Client: The target is a GIY-YIG domain-containing protein from Dikarya, possibly just one domain of it: MYKTFLLCKNLFIRPFSTGINKESRIPKGIEKSYYDPINQRTQIRLDNKGKIGVYAWENKINNKIYVGSGDPLYTRISDYYQPWYLESKTGLYIVRSLNKHTMSNFNLHILEYSDS

My starting nanobody, numbered sequentially like the target, is: QVQLVESGGGLVRPGGSLRLSCAASGSISSLLSMGWYRQAPGKQRELVARIHYDGHIDYADSVKGRFTISRDNAKNAVYLQMNSLKPEDTAVYYCNARTVRDLSPQYWGQGTQVTVSS

Computed backbone of the complex, before any changes:
């Protein structure tokens, strides 16, 4: 079924509907995307609290993607917001990339949720 | 595999417009995003515009307000409407697609030249 949500961009609310439109559908291998993760930390936490799964950081500058996993998912993702983690874990390429390009130039995708 | 076919480049005067097209074929059901990058001589390739599976669009700051990306899902195509063109927009423009399936693969078109010159 189509993803439906009250998206109020104008007077026209996209209702709970099967109408054809030219927008994308959710592809295989994606659960959720966050296009401003630096400013969406609380939403990411609420959406993913208690979940286990696989995520990806997409670097908009160099078009590279990093894949990680978390059990729990948000505990793992929250590390990337911690100054101590970014300062100390520079052996990890994703950490060096976040330090170099800043999180505002990344998208975060949740690829898969696991039951345990 | 995804194959990308670009068209629409050319020579235009400053202030003019061009519309680039890119059609995708192959294993397109898992596309994360499609878009356009450009590379001027001696410069690094840079993002111009990208449209994601859910309709979110990223634009480079240098093109906001002048360029518009759109998608026709029935044709599996993306379009870049380029208005108010400036000499600094001169570059080879590459269509790009990324899938979620093997997360590593990106697919690139062959490039189309855009030249903005008197």
């Amino acid at each position: 079924m189509y993803k439906t949500f009250l998206l109020c961009k104008n007077l026209f609310i996209r209702p709970f509907s099967t109408g054809i439109n030219k927008e994308s559908r959710i592809p295989k291998g994606i659960e959720k995307s966050y296009y401003d993760p630096i400013n969406q930390r609380t939403q990411i936490r609420l959406d993913n609290k208690g979940k286990i799964g696989v995520y990806a950081w997409e670097n908009k500058i160099n078009n590279k993607i990093y894949v990680g996993s978390g059990d729990p998912l948000y505990t793992r993702i929250s590390d990337y917001y911690q100054p101590w983690y970014l300062e100390s874990k520079t052996g990890l390429y994703i950490v060096r990339s976040l330090n170099k390009h800043t999180m505002s130039n990344f998208n975060l995708h949740i690829l898969e949720y696991s039951d345990s | 595999q995804v194959q990308l076919v670009e068209s629409g480049g050319g020579l235009v005067r400053p202030g003019g417009s061009l519309r680039l097209s890119c059609a995708a074929s192959g294993s397109i059901s898992s596309l994360l995003s499609m878009g356009w990058y450009r590379q001027a001589p001696g410069k690094q390739r840079e993002l111009v515009a990208r449209i994601h599976y859910d309709g979110h669009i990223d634009y480079a700051d240098s093109v906001k307000g002048r360029f518009t990306i759109s998608r026709d899902n029935a044709k599996n195509a993306v379009y870049l409407q380029m208005n108010s063109l400036k000499p600094e927009d001169t570059a080879v423009y590459y269509c790009n697609a990324r899938t979620v399936r093997d997360l590593s693969p990106q697919y690139w078109g062959q490039g189309t030249q855009v030249t903005v010159s008197s």

Consultant: All structures and binding effects here are computed predictions, not laboratory measurements.

Client: Is the His52Thr + Asp58Trp design predicted to bind less or more avidly than the starting template?

Consultant: Much less avidly. The binder's His52, in CDR2, rests against target Tyr35, while its Asp58 grazes target Lys60 and Asn107. The design has no reliable pose, so its new contacts are unknown, and neither mutation can be singled out.

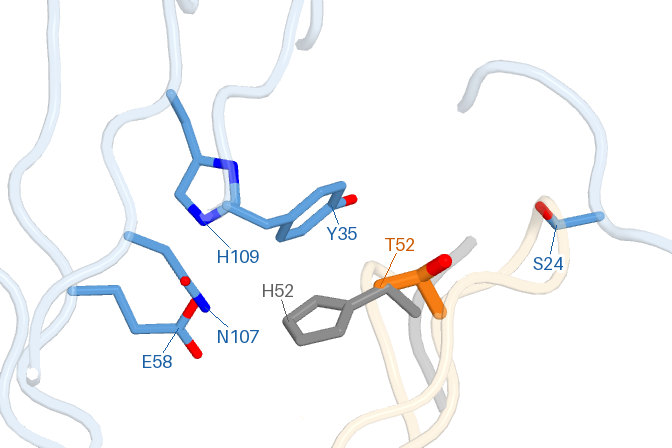
His52Thr near target Tyr35, Glu58 and His109, with the old side chain gray, the new one orange and target residues blue. The close-ups each come from a single predicted structure, whose polar contacts are dashed; the text follows the consensus of the predictions, so the two can differ.

Client: If Asp54Leu + Leu103Ile were the only difference from the template, would predicted binding stay the same?

Consultant: No, it would fall sharply. Asp54 in CDR2 hydrogen-bonds to target Tyr35, which a leucine side chain cannot do. Leu103 in CDR3 only brushes target Ile65, Val67 and Leu111. Losing the bond may matter, but no dependable pose emerges to confirm it.

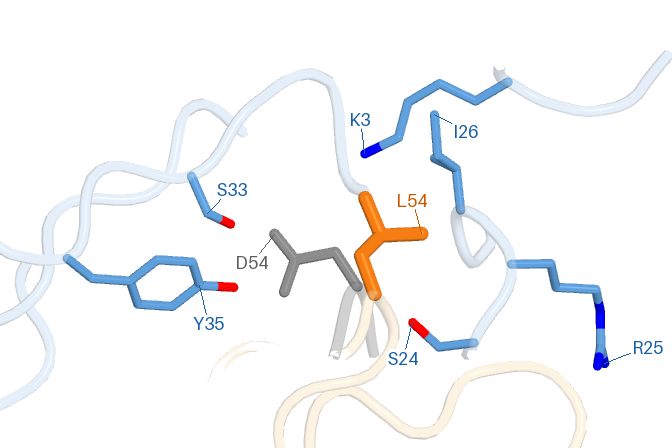
Asp54Leu near target Ser33 and Tyr35.

Client: What does His56Phe + Leu103Ile do to the modelled strength of the complex?

Consultant: It weakens it. His56 in CDR2 also lies against target Tyr35. Phenylalanine keeps a ring but loses the polar nitrogens, while isoleucine branches closer to the backbone than leucine. The pose is uncertain, and either could be responsible.

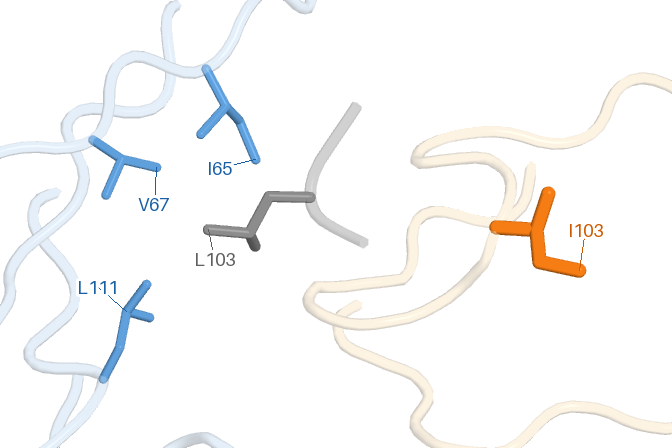
Leu103Ile beside target Ile65, Val67 and Leu111.

Client: Does Tyr53Gly give better predicted affinity than the template has?

Consultant: No, poorer. This CDR2 tyrosine covers target Pro27, Ile30 and Ser33 and hydrogen-bonds to the serine. The design cannot be placed confidently, but glycine has no side chain, so it presumably gives up both packing and bond.

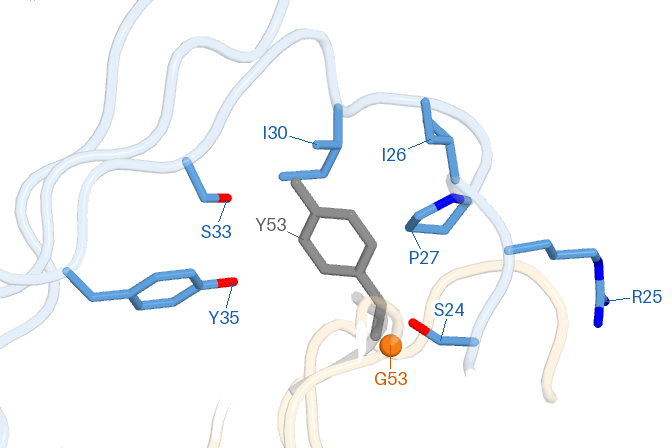
Tyr53Gly near target Pro27, Ile30 and Ser33.

Client: Does His56Tyr damage the interface?

Consultant: Yes, predicted binding suffers badly, and no trustworthy pose remains. With phenylalanine also in a poorer design, I suspect a six-membered ring fits beside target Tyr35 less well than histidine does.

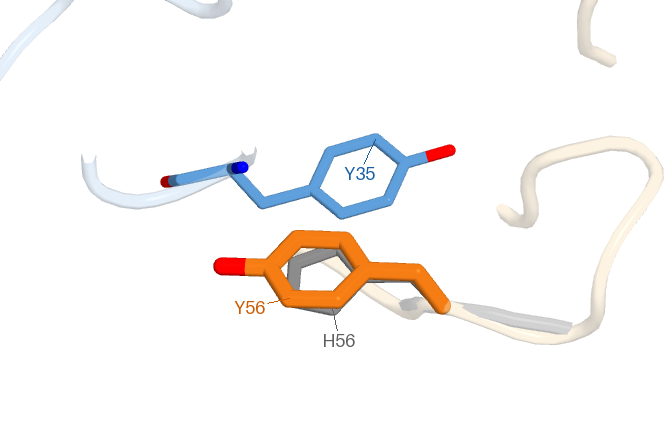
His56Tyr beside target Tyr35.

Client: Up, down or flat: predicted binding after Asp54Glu + Asn96Leu?

Consultant: Down. Glutamate keeps the charge but reaches farther, perhaps spoiling the bond to target Tyr35. Asn96 in CDR3 only skims target Asn63, and leucine removes its polarity. With the pose unresolved, I cannot divide the blame.

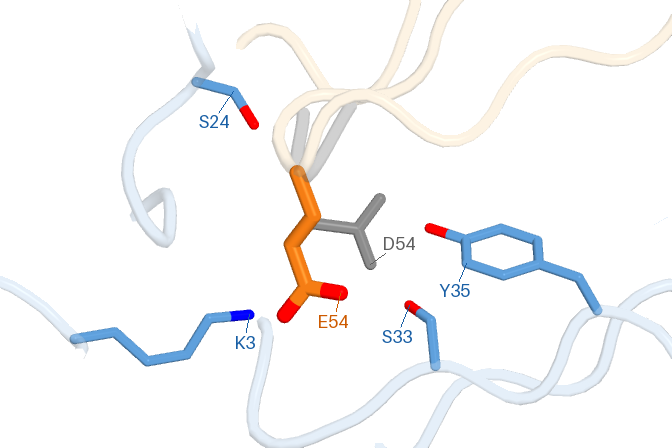
Asp54Glu near target Ser33 and Tyr35.

Client: Should the Ser30Val design bind less or more avidly than the template?

Consultant: Less avidly, by prediction. Ser30 in CDR1 hardly reaches target Pro27, and the valine design has no clear placement. The contacts don't explain the loss.

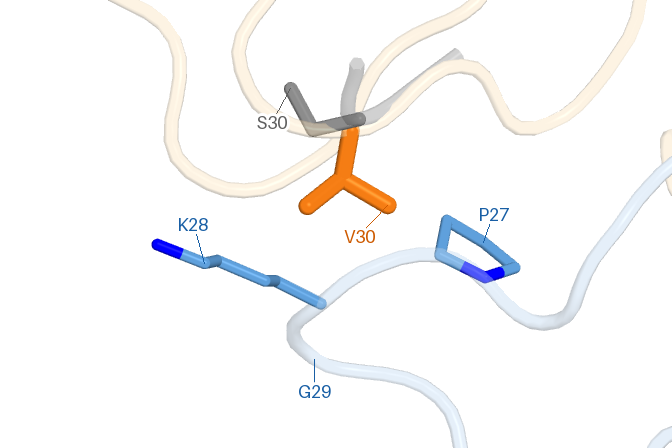
Ser30Val near target Pro27, Lys28 and Gly29.

Client: With His52Trp alone, would computed binding stay the same?

Consultant: No, it would drop steeply. There is no credible pose to inspect, but tryptophan's fused rings may be too broad for the space histidine occupies against target Tyr35.

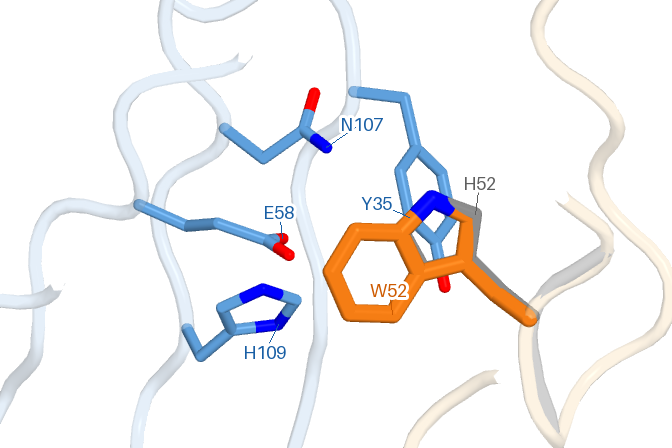
His52Trp among target Tyr35, Glu58, Asn107 and His109.

Client: What does Ser29Tyr + Leu103Val do to the complex?

Consultant: It is predicted to weaken it greatly. Ser29 in CDR1 lightly touches target Pro27 and Lys28, and tyrosine adds considerable bulk. The pose is again unreliable. Every design with a beta-branched residue at 103 has fared worse, but always with a second mutation.

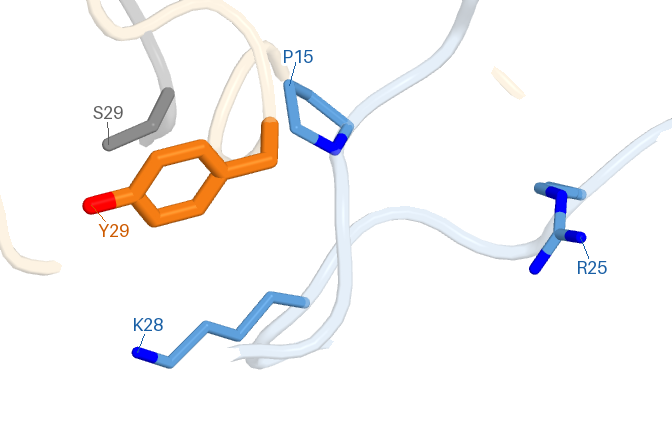
Ser29Tyr with target Pro15, Arg25 and Lys28.

Client: Does Asp54Pro improve the expected affinity?

Consultant: No, it is far poorer, with no settled pose. Proline cannot keep the side-chain bond to target Tyr35 and may distort CDR2. Alongside the leucine and glutamate designs, this suggests aspartate's length and polarity both suit the site.

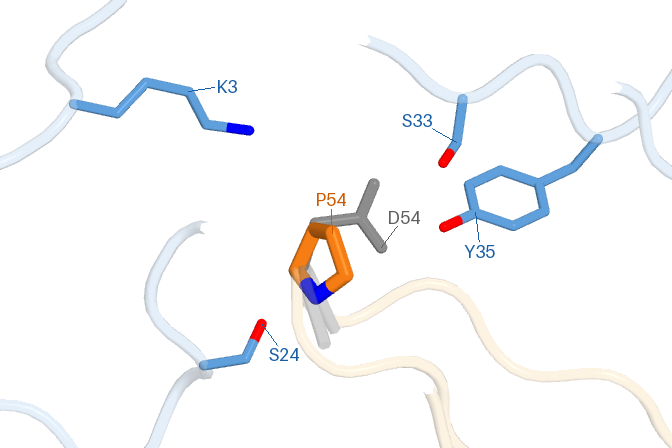
Asp54Pro near target Ser33 and Tyr35.

Client: Does Val100Leu harm the interface?

Consultant: No, predicted binding holds about level. The pose shifts, but leucine at this CDR3 position meets target Ile30 as valine does, apparently trading one hydrophobic contact for its equal. The template keeps valine.

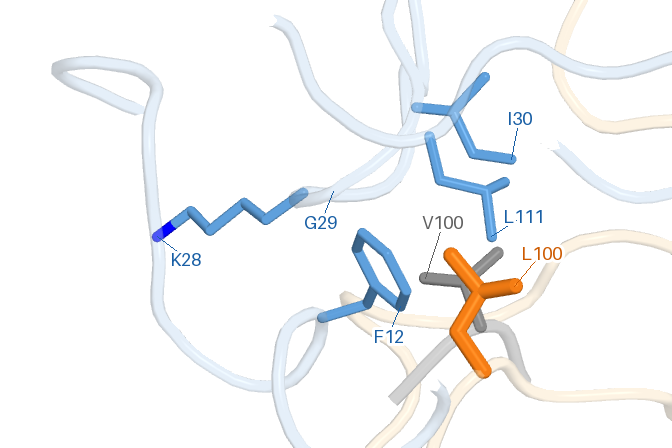
Val100Leu near target Gly29, Ile30 and Leu111.

Client: Up, down or flat after Pro105Glu?

Consultant: Predicted binding goes up. Neither residue at this CDR3 position holds a steady target contact, but the pose moves and the binder's Asp58 gains a hydrogen bond to target Asn107. The benefit seems indirect, perhaps from freeing the backbone of proline's constraint. This becomes the template.

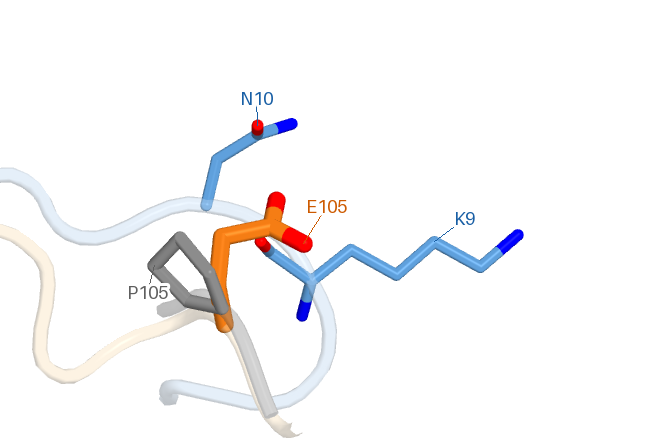
Pro105Glu with target Lys9 and Asn10.

Client: Does the Ser33Tyr + Ile57Ala design bind less or more avidly than this template?

Consultant: More avidly, the predictions say. The binder's Ser33 in CDR1 has no lasting contact, whereas tyrosine reaches target Glu58. Position 57 in CDR2 makes no steady contact either way. As the binder resettles, Tyr53 gains packing against target Pro27, and Gln106 loses a hydrogen bond to target Asn63. The added packing may help, though neither mutation is isolated. Both join the template.

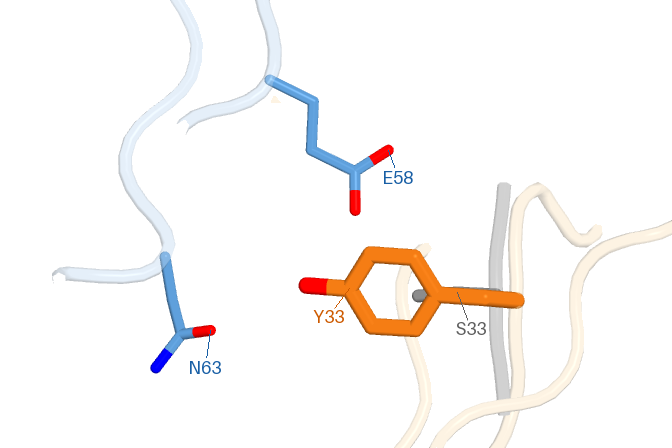
Ser33Tyr near target Glu58 and Asn63.

Client: If Arg98Val were the only change, would modelled binding stay the same?

Consultant: No, it would decrease. Arg98 in CDR3 hydrogen-bonds to the backbone of target Asn63 and lies along Ile65. Valine, short and nonpolar, loses the bond and scarcely reaches Ile65. The pose shifts, and Tyr53 leaves target Pro27. Reach and a hydrogen-bond donor both seem useful here.

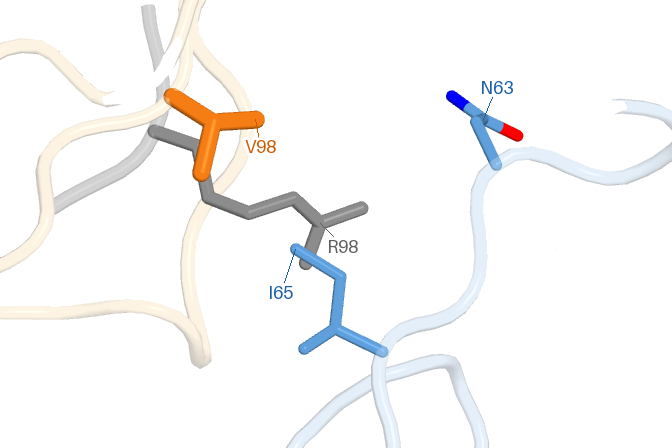
Arg98Val beside target Asn63 and Ile65.

Client: What does Ser30Asn + His52Tyr do to the strength of the complex?

Consultant: It strengthens it in the predictions. The binder's Ser30 only grazes target Pro27 and Lys28, while asparagine sits against Gly29. The template's His52 contacts target Tyr35 and hydrogen-bonds to Glu58. Tyrosine keeps both, adds packing with Glu58 and His109, and bonds to Asn107. A single ring tipped with a hydroxyl may offer reach that threonine lacks, without tryptophan's breadth, though the credit belongs to the pair. In the shifted pose, the binder's Tyr33 and Tyr53 lose their packing with target Glu58 and Pro27, respectively. Both mutations carry forward.

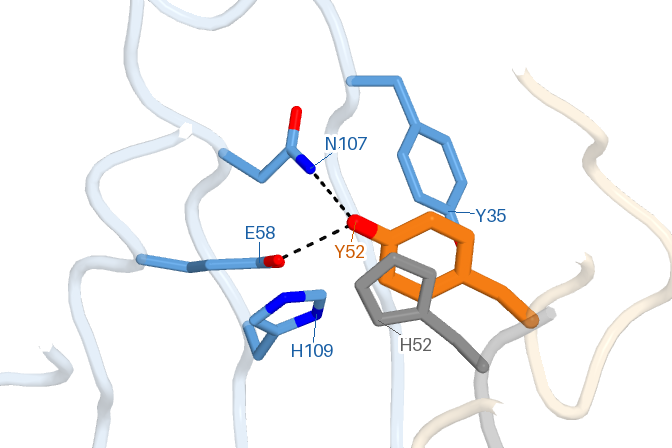
His52Tyr among target Tyr35, Glu58, Asn107 and His109.

Client: Does Tyr33Arg + Arg101Gly give better predicted affinity than the new template has?

Consultant: No, poorer. The binder's Tyr33 now only brushes target Glu58. Arginine forms a salt bridge with it, but the binder's Arg50 loses its own, so the bridge seems merely to change hands. Position 101 in CDR3 has no stable contact either way, though glycine may loosen the loop. The pose moves, adding a backbone bond from Ser29 to target Lys28 and restoring Tyr53 against target Pro27, evidently without compensating.

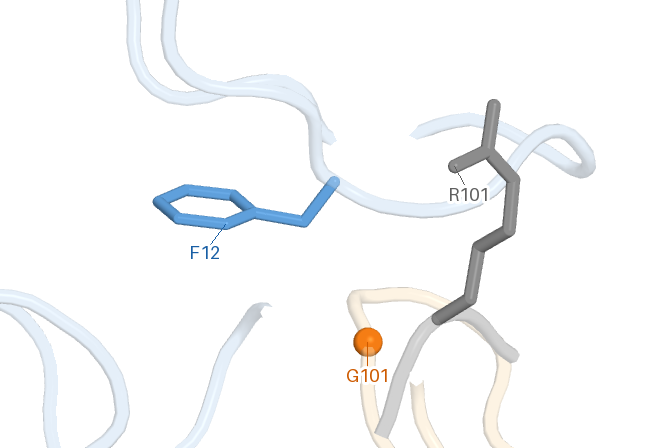
Arg101Gly with target Phe12.

Client: Does Val100Tyr + Gln106Asn damage the interface?

Consultant: Yes, predicted binding suffers. Val100 nestles against target Gly29 and Ile30, whereas tyrosine spans Ile30 and Leu111. Shortening Gln106 in CDR3 removes its faint contact with target Asn63. The binder shifts, taking Leu32 off target Ile30 and breaking framework Tyr37's hydrogen bond to target Asn63. The bulky ring may displace it, but the mutations are not separated.

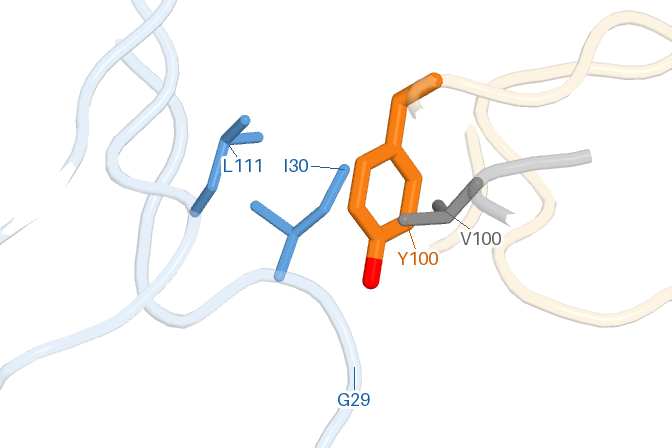
Val100Tyr near target Gly29, Ile30 and Leu111.

Client: Up, down or flat after Tyr53Thr + His56Val?

Consultant: Far down, as modelled. Tyr53 packs against target Ile30 and Ser33 and hydrogen-bonds to that serine's side chain and backbone. Threonine keeps just a glancing touch on Ile30, while Val56 still meets target Tyr35. In the altered pose, Val100 trades target Ile30 for Ile65 and Leu111, and Leu103 leaves Ile65. Losing the tyrosine probably matters, as Tyr53Gly suggests, though Val56 may contribute.

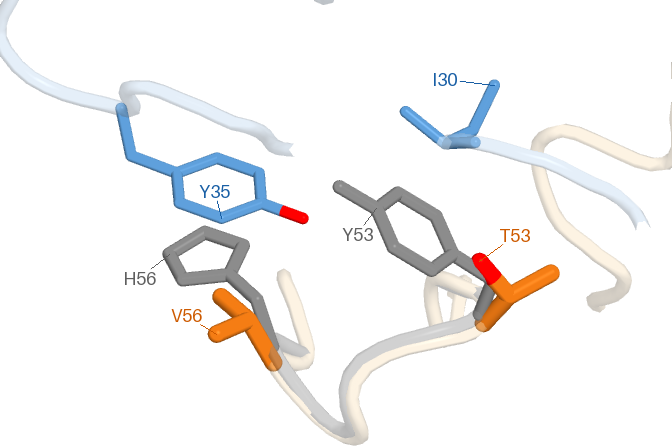
Tyr53Thr + His56Val beside target Ile30 and Tyr35.

Client: Which design is best overall?

Consultant: The one carrying Ser30Asn + Ser33Tyr + His52Tyr + Ile57Ala + Pro105Glu. It is predicted to bind far better than the start, with a confidently modelled interface: QVQLVESGGGLVRPGGSLRLSCAASGSISNLLYMGWYRQAPGKQRELVARIYYDGHADYADSVKGRFTISRDNAKNAVYLQMNSLKPEDTAVYYCNARTVRDLSEQYWGQGTQVTVSS

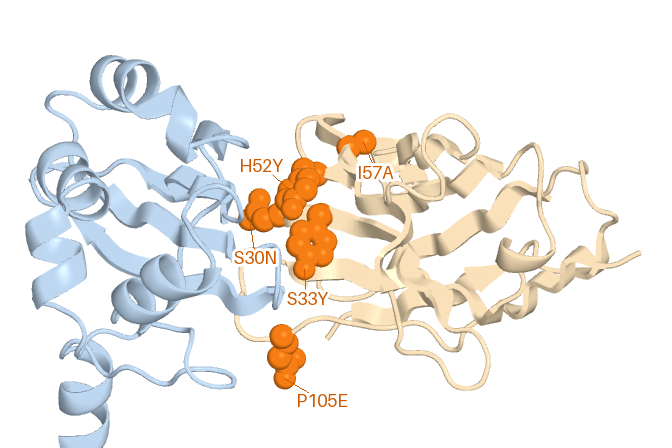
The final complex, with the target pale blue, the binder pale orange and side chains that differ from the start as orange spheres.

Client: What does this target want from a binder?

Consultant: The predictions favor a CDR2 closely fitted around target Tyr35. That means tyrosine at 52, reaching target Glu58, Asn107 and His109; tyrosine at 53, covering target Ile30 and bonding to Ser33; and aspartate at 54 and histidine at 56, both against Tyr35.

Polar anchors come from Arg50, bridging to target Glu58, and from Tyr37, Arg50 and Arg98, all bonding to target Asn63. Aliphatic side chains serve the hydrophobic spots: Leu32 and Val100 at target Ile30, where Leu100 did about as well, and Leu103 at target Ile65. Glutamate is favored over proline at 105, apparently indirectly, while Asn30, Tyr33 and Ala57 are supported only as members of pairs.

The predictions disfavor tryptophan at 52, small residues at 53, proline at 54, tyrosine at 56, and valine at 30 or 98. Paired mutations add more tentative warnings against other replacements for Asp54, beta-branching at 103, a bulky ring at 100, and a second arginine competing for target Glu58.